A tyrosine on a helix, with arginines and lysines around it, marks this site on a phage regulatory protein from Actinobacillus. The binder is a helical miniprotein of 71 residues.

Target sequence: MELKTIKHIQAVSGFSRAFIYKQIQAGKLSPPIKIGRASRWKSSDVEQWLNDLINNERGLSTLSANSTKAIDKLAGNQV

Starting binder: SEKATKKAIIEAMMDEAYEIGEGPESVQELYELARLLDEQEDPDPELAALVRELRSLIEEVVARKLAAANQ

Every verdict on binding is a prediction drawn from a computed structure, and neither is measured. Each mutant is made from, and compared with, the best design so far, called the reference.

## Mutant 1: L36→D

Binder L36, on helix 2, rests against target R17, A18 and Y21. Aspartate is predicted to diminish binding. It only grazes target K22, and binder E19 and E32 lose their salt bridges. In this pose, the new charge seems to earn nothing in return for the lost packing.

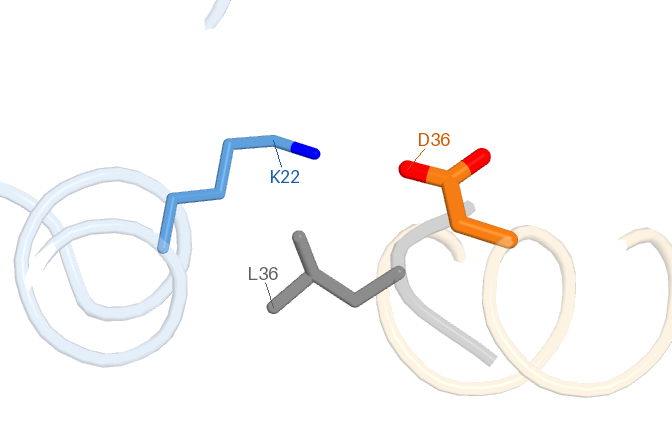
L36→D near target K22, with the old binder laid onto the new pose; the old side chain is gray, the new one orange and target residues blue. In every panel, a dashed line is a polar contact in that particular model; some don't hold up in repeat predictions, and the text doesn't count them.

## Mutant 2: A8→P

Binder A8, in helix 1, brushes target P31 and P32. With proline, predicted affinity decreases sharply. No reliable pose emerges, probably because proline lacks the backbone hydrogen that a regular helix needs.

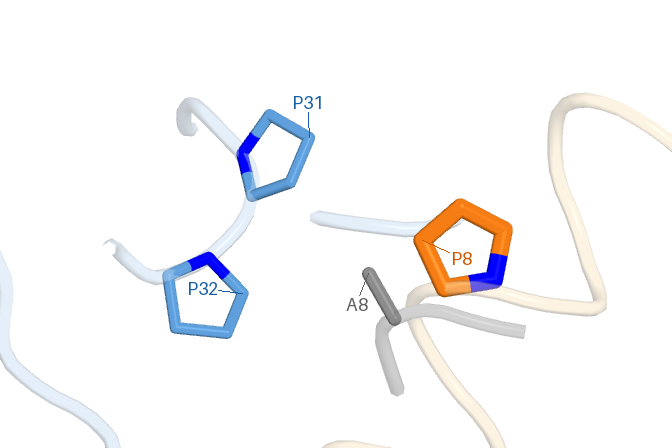
A8→P with target P31 and P32.

## Mutant 3: A12→V

Binder A12 sits against target Y21. Valine is predicted to diminish binding greatly. The binder's placement becomes uncertain, suggesting that there is little room here beyond a methyl group.

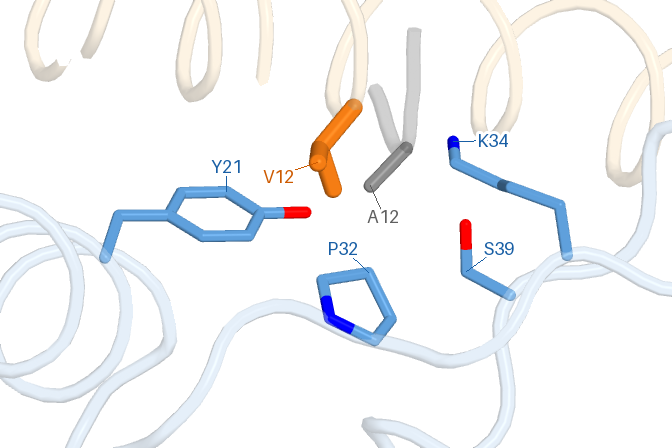
A12→V among target Y21, P32, K34 and S39.

## Mutant 4: I9→K + E29→Q

Binder I9 lies against target Y21, I24 and Q25, while binder E29 forms salt bridges with target K7 and R17. Predicted affinity decreases. The pose shifts, and neither new residue keeps a stable contact. Lost hydrophobic packing, lost charge pairing or both could be responsible.

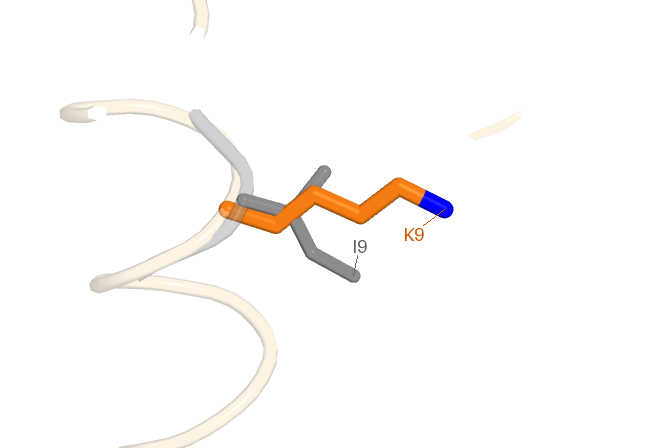
I9→K, with the old binder laid onto the new pose.

## Mutant 5: I9→F

An aromatic ring replaces the binder isoleucine that meets target Y21, I24 and Q25. The result is a large decrease in predicted affinity. No dependable pose is found, so hydrophobicity alone appears insufficient and shape probably matters too.

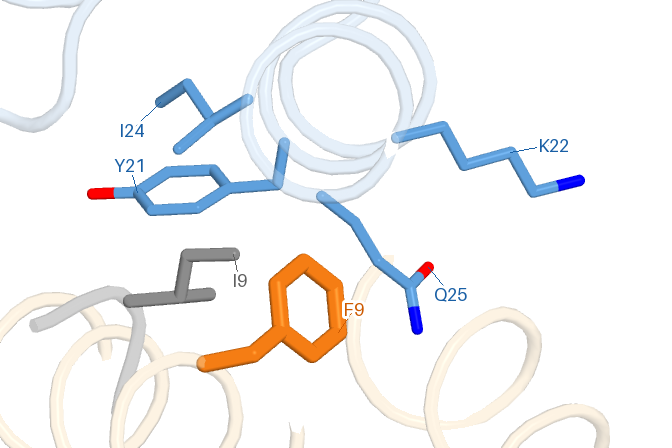
I9→F beside target Y21, K22, I24 and Q25.

## Mutant 6: E29→Y

Binder E29, on helix 2, pairs with target K7 and R17. Tyrosine is predicted to diminish binding severely. The complex cannot be modeled with confidence, plausibly because a neutral ring cannot balance these positive charges.

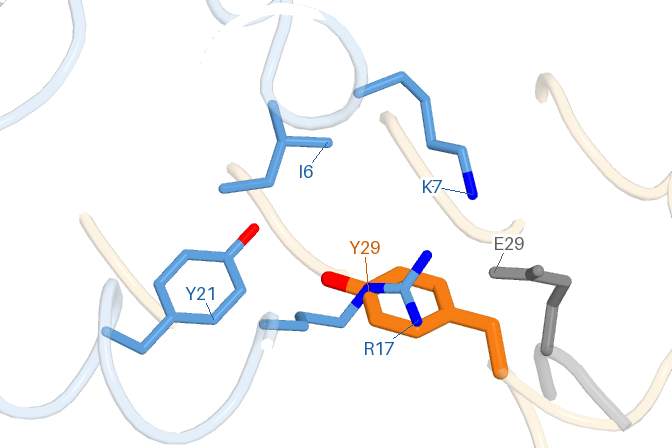
E29→Y laid onto the earlier pose, with target I6, K7, R17 and Y21.

## Mutant 7: A34→G + L54→A

Neither binder A34, on helix 2, nor L54, on helix 3, has a lasting contact with the target. Together the replacements are predicted to boost binding, and this mutant becomes the reference. Both positions stay out of the interface, and binder L36 loses its packing with target Y21. The contacts do not explain the gain, and neither replacement can be credited alone.

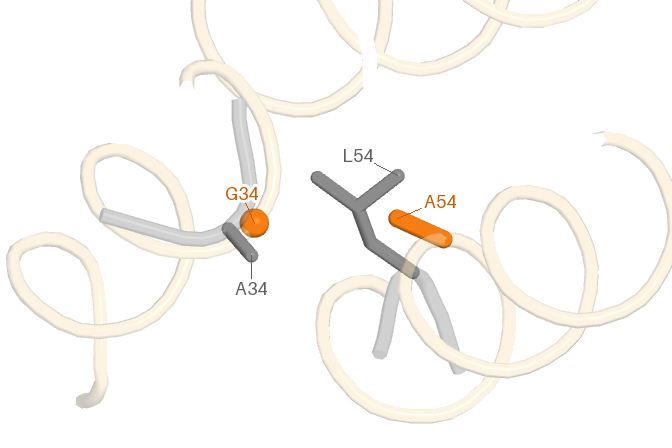
A34→G + L54→A, with no target residue near enough to draw.

## Mutant 8: E32→Y

Binder E32 makes a salt bridge with target R17. Predicted affinity decreases steeply with tyrosine. The ring leans on that arginine, while binder L33 loses contact with it. Aromatic packing seems a poor substitute for the charge pair.

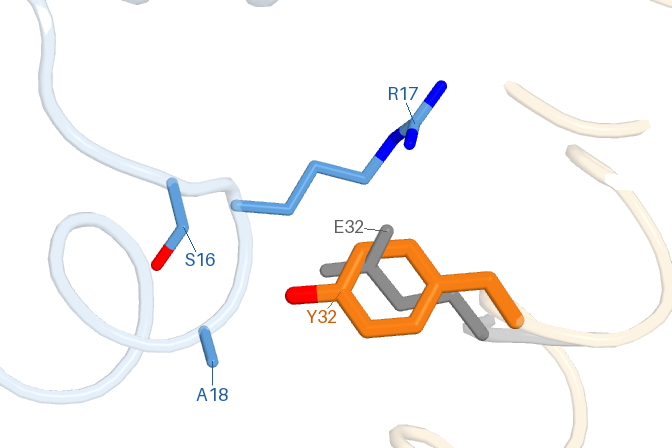
E32→Y with target S16, R17 and A18.

## Mutant 9: I20→F

Binder I20, on helix 1, only skims target R17. Phenylalanine is predicted to diminish binding. Its own contact is just as faint, but binder E29 and L33 disengage from target R17, and binder D15 stops packing against target S39. The rigid ring may nudge the interface out of alignment.

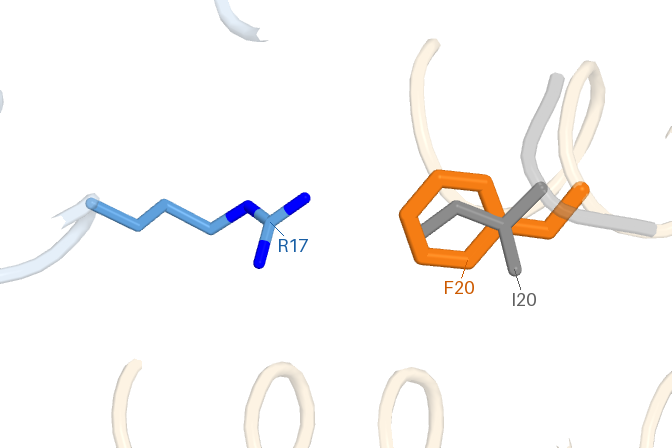
I20→F near target R17.

## Mutant 10: E11→P

Binder E11 lies alongside target K34. Proline brings a large decrease in predicted affinity. There is no trustworthy pose, and as at position 8, distortion of helix 1 is the likely cause.

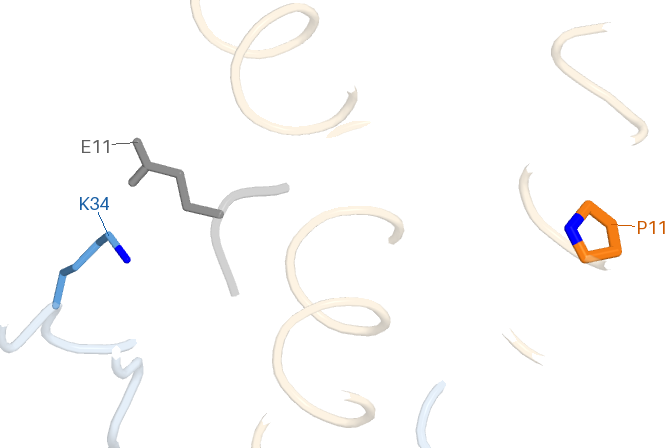
E11→P laid onto the earlier pose, with target K34.

## Mutant 11: D15→F + E16→V

Binder D15 pairs with target K34, touches R37 and A38, and hydrogen-bonds to S39. Binder E16 touches target I6, pairs with R17 and hydrogen-bonds to Y21. Replacing both is predicted to diminish binding greatly. No clear pose remains, presumably because nonpolar side chains cannot sustain this polar network, though each replacement's share is unknown.

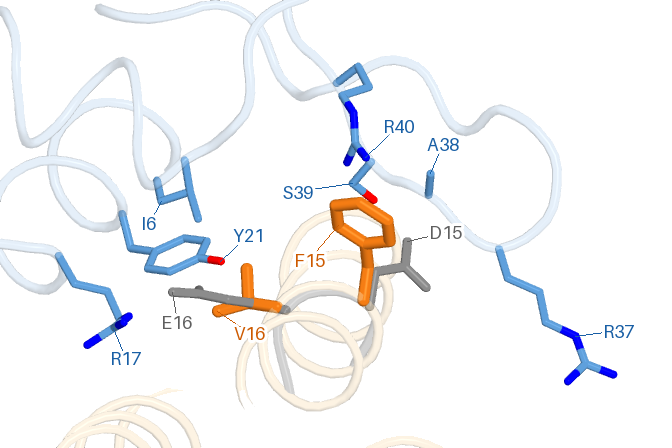
D15→F + E16→V laid onto the earlier pose, with target residues including I6, R17, Y21 and S39.

## Mutant 12: L36→Y

In the reference, binder L36 contacts target R17 and A18. With tyrosine, predicted affinity decreases sharply. The ring reaches target A18, Y21 and K22 and hydrogen-bonds to Q25, but binder A12 parts from target Y21 and binder D15 loses some contact with target S39. Added bulk on helix 2 may lever helix 1 away.

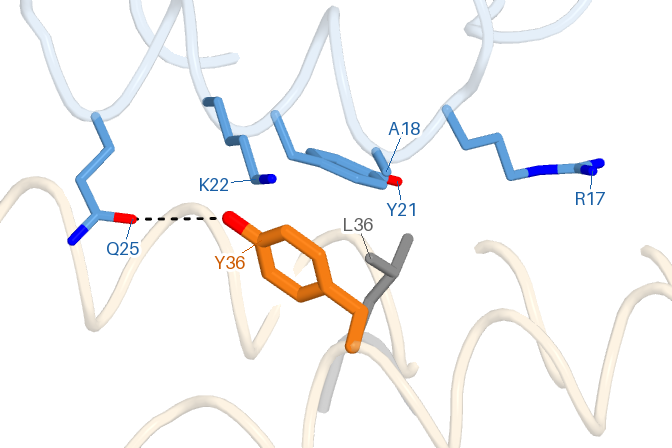
L36→Y among target R17, A18, Y21, K22 and Q25.

## Mutant 13: E11→R + E29→R

Binder E11 touches target K34, and binder E29 bridges target K7 and R17. The double charge reversal is predicted to diminish binding severely. The pose is unresolved. Repulsion from the basic site is a reasonable explanation, although the two effects cannot be separated.

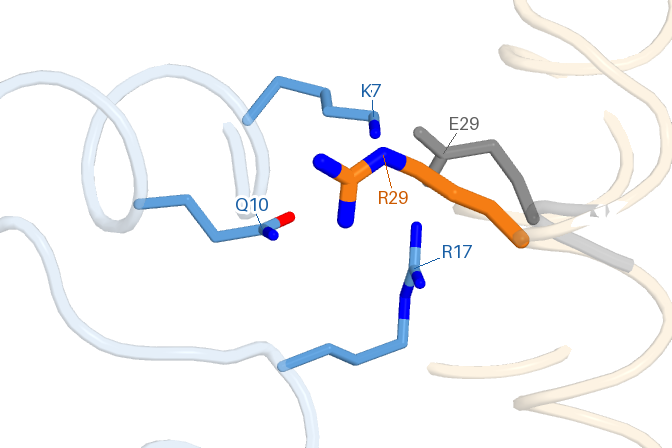
E29→R laid onto the earlier pose, with target K7, Q10 and R17.

## Mutant 14: I20→L

Binder I20, in marginal contact with target R17, is exchanged for its isomer. Predicted affinity is essentially unchanged, and the reference stays. Leucine grazes target K7, while binder Y18 gains contact with target R37 and binder L33 leaves target R17. These shifts may cancel out.

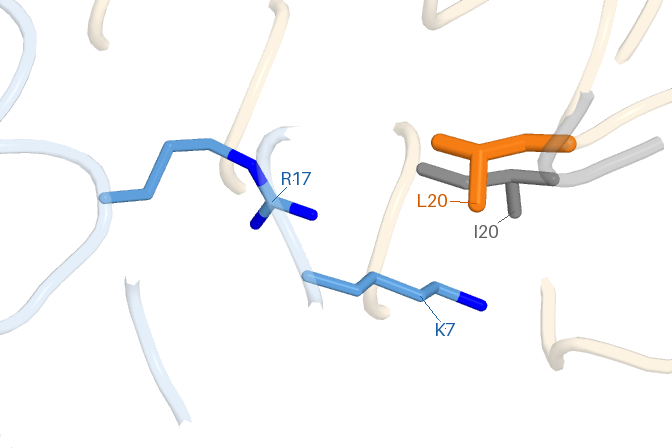
I20→L with target K7 and R17.

## Mutant 15: A8→S + D15→W

Binder A8 lightly touches target P31 and P32, and binder D15 engages target K34 and R37 through S39. Predicted affinity decreases. Serine sits much as alanine does. Tryptophan still meets target R37 and A38 but lacks the salt bridge and hydrogen bonds, while binder E11 now pairs with target K34. That may partly offset the polar losses, but neither replacement is tested alone.

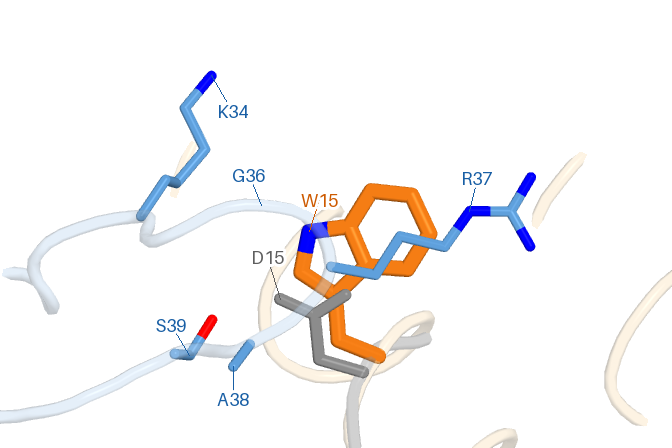
D15→W with target K34, G36, R37, A38 and S39.

## Mutant 16: L36→D

Binder L36, resting on target R17 and A18, again becomes aspartate, now alongside A34→G + L54→A. This is predicted to boost binding, and the mutant becomes the reference. D36 packs against target R17 and forms a salt bridge with it, and binder T5 and K6 gain contact with target Q25. Binder E16 loses its hydrogen bond to target Y21, and both it and binder E25 shed some packing. The earlier pair of replacements may let helix 2 settle where aspartate can reach the arginine.

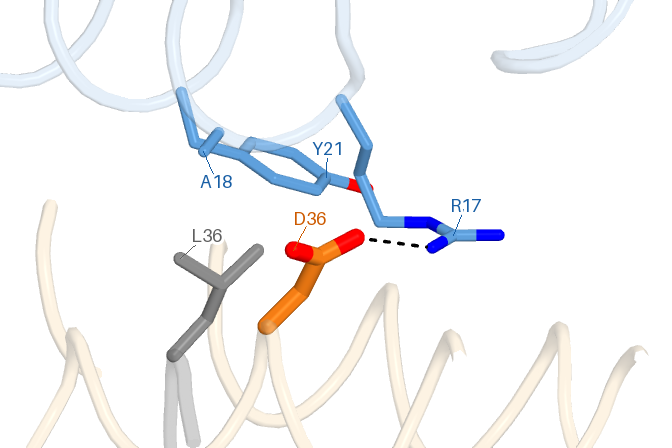
L36→D with target R17, A18 and Y21.

## Mutant 17: A12→K + D36→E

Binder A12 abuts target Y21, and binder D36 pairs with target R17. Lengthening both side chains is predicted to diminish binding greatly. No convincing pose results. Crowding at position 12 would fit the valine result, but glutamate may also contribute.

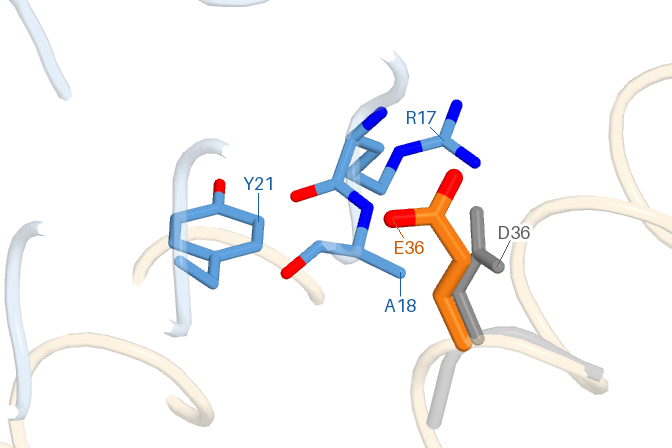
D36→E laid onto the earlier pose, with target R17, A18 and Y21.

## Mutant 18: Q40→D

Binder Q40, on helix 2, has only a glancing contact with target Y21. Predicted affinity decreases steeply with aspartate. D40 gains a salt bridge to target K22, while binder T5 loses contact with target Q25. These small changes do not account for so large a drop.

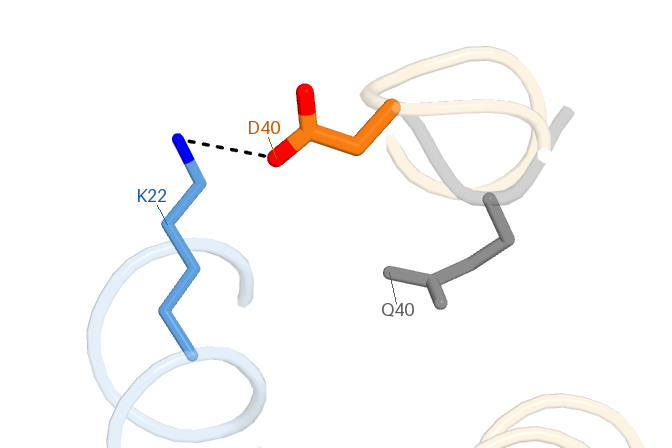
Q40→D near target K22, with the old binder laid onto the new pose.

## The resulting design

The best design is mutant 16, which carries A34→G + L36→D + L54→A. Its predicted affinity is far above that of the starting binder, and its interface is modeled with confidence.

Final binder: SEKATKKAIIEAMMDEAYEIGEGPESVQELYELGRDLDEQEDPDPELAALVREARSLIEEVVARKLAAANQ

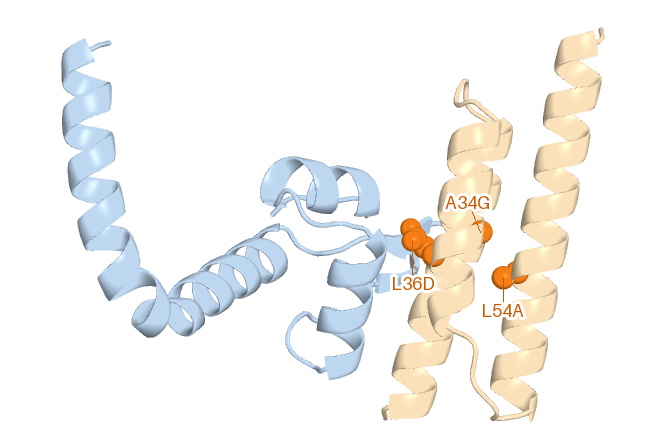
The final complex, with the target pale blue, the binder pale orange and side chains that differ from the start as orange spheres.

## What the target wants

The predictions favor a closely fitted nonpolar face on helix 1. Binder I9, A12 and M13 cover target Y21, and binder T5, K6 and I9 extend the contact toward target I24 and Q25. Position 9 does best with isoleucine among the residues tried, and position 12 appears to need a very small side chain.

Around this patch, they favor acids facing the target's basic residues. Binder D15 pairs with target K34 and hydrogen-bonds to S39, binder E19 meets target R40, binder E25 and E29 meet target K7, and binder E16 and D36 meet target R17, which also rests against binder L33. An extra salt bridge is no guarantee, as Q40→D shows.

The predictions disfavor proline in helix 1, aromatic rings at binder positions 9, 20, 29, 32 and 36, and probably added positive charge, though that is tried only in double mutants. They also favor keeping D36 together with G34 and A54, since the same aspartate lowers predicted affinity without those changes outside the interface.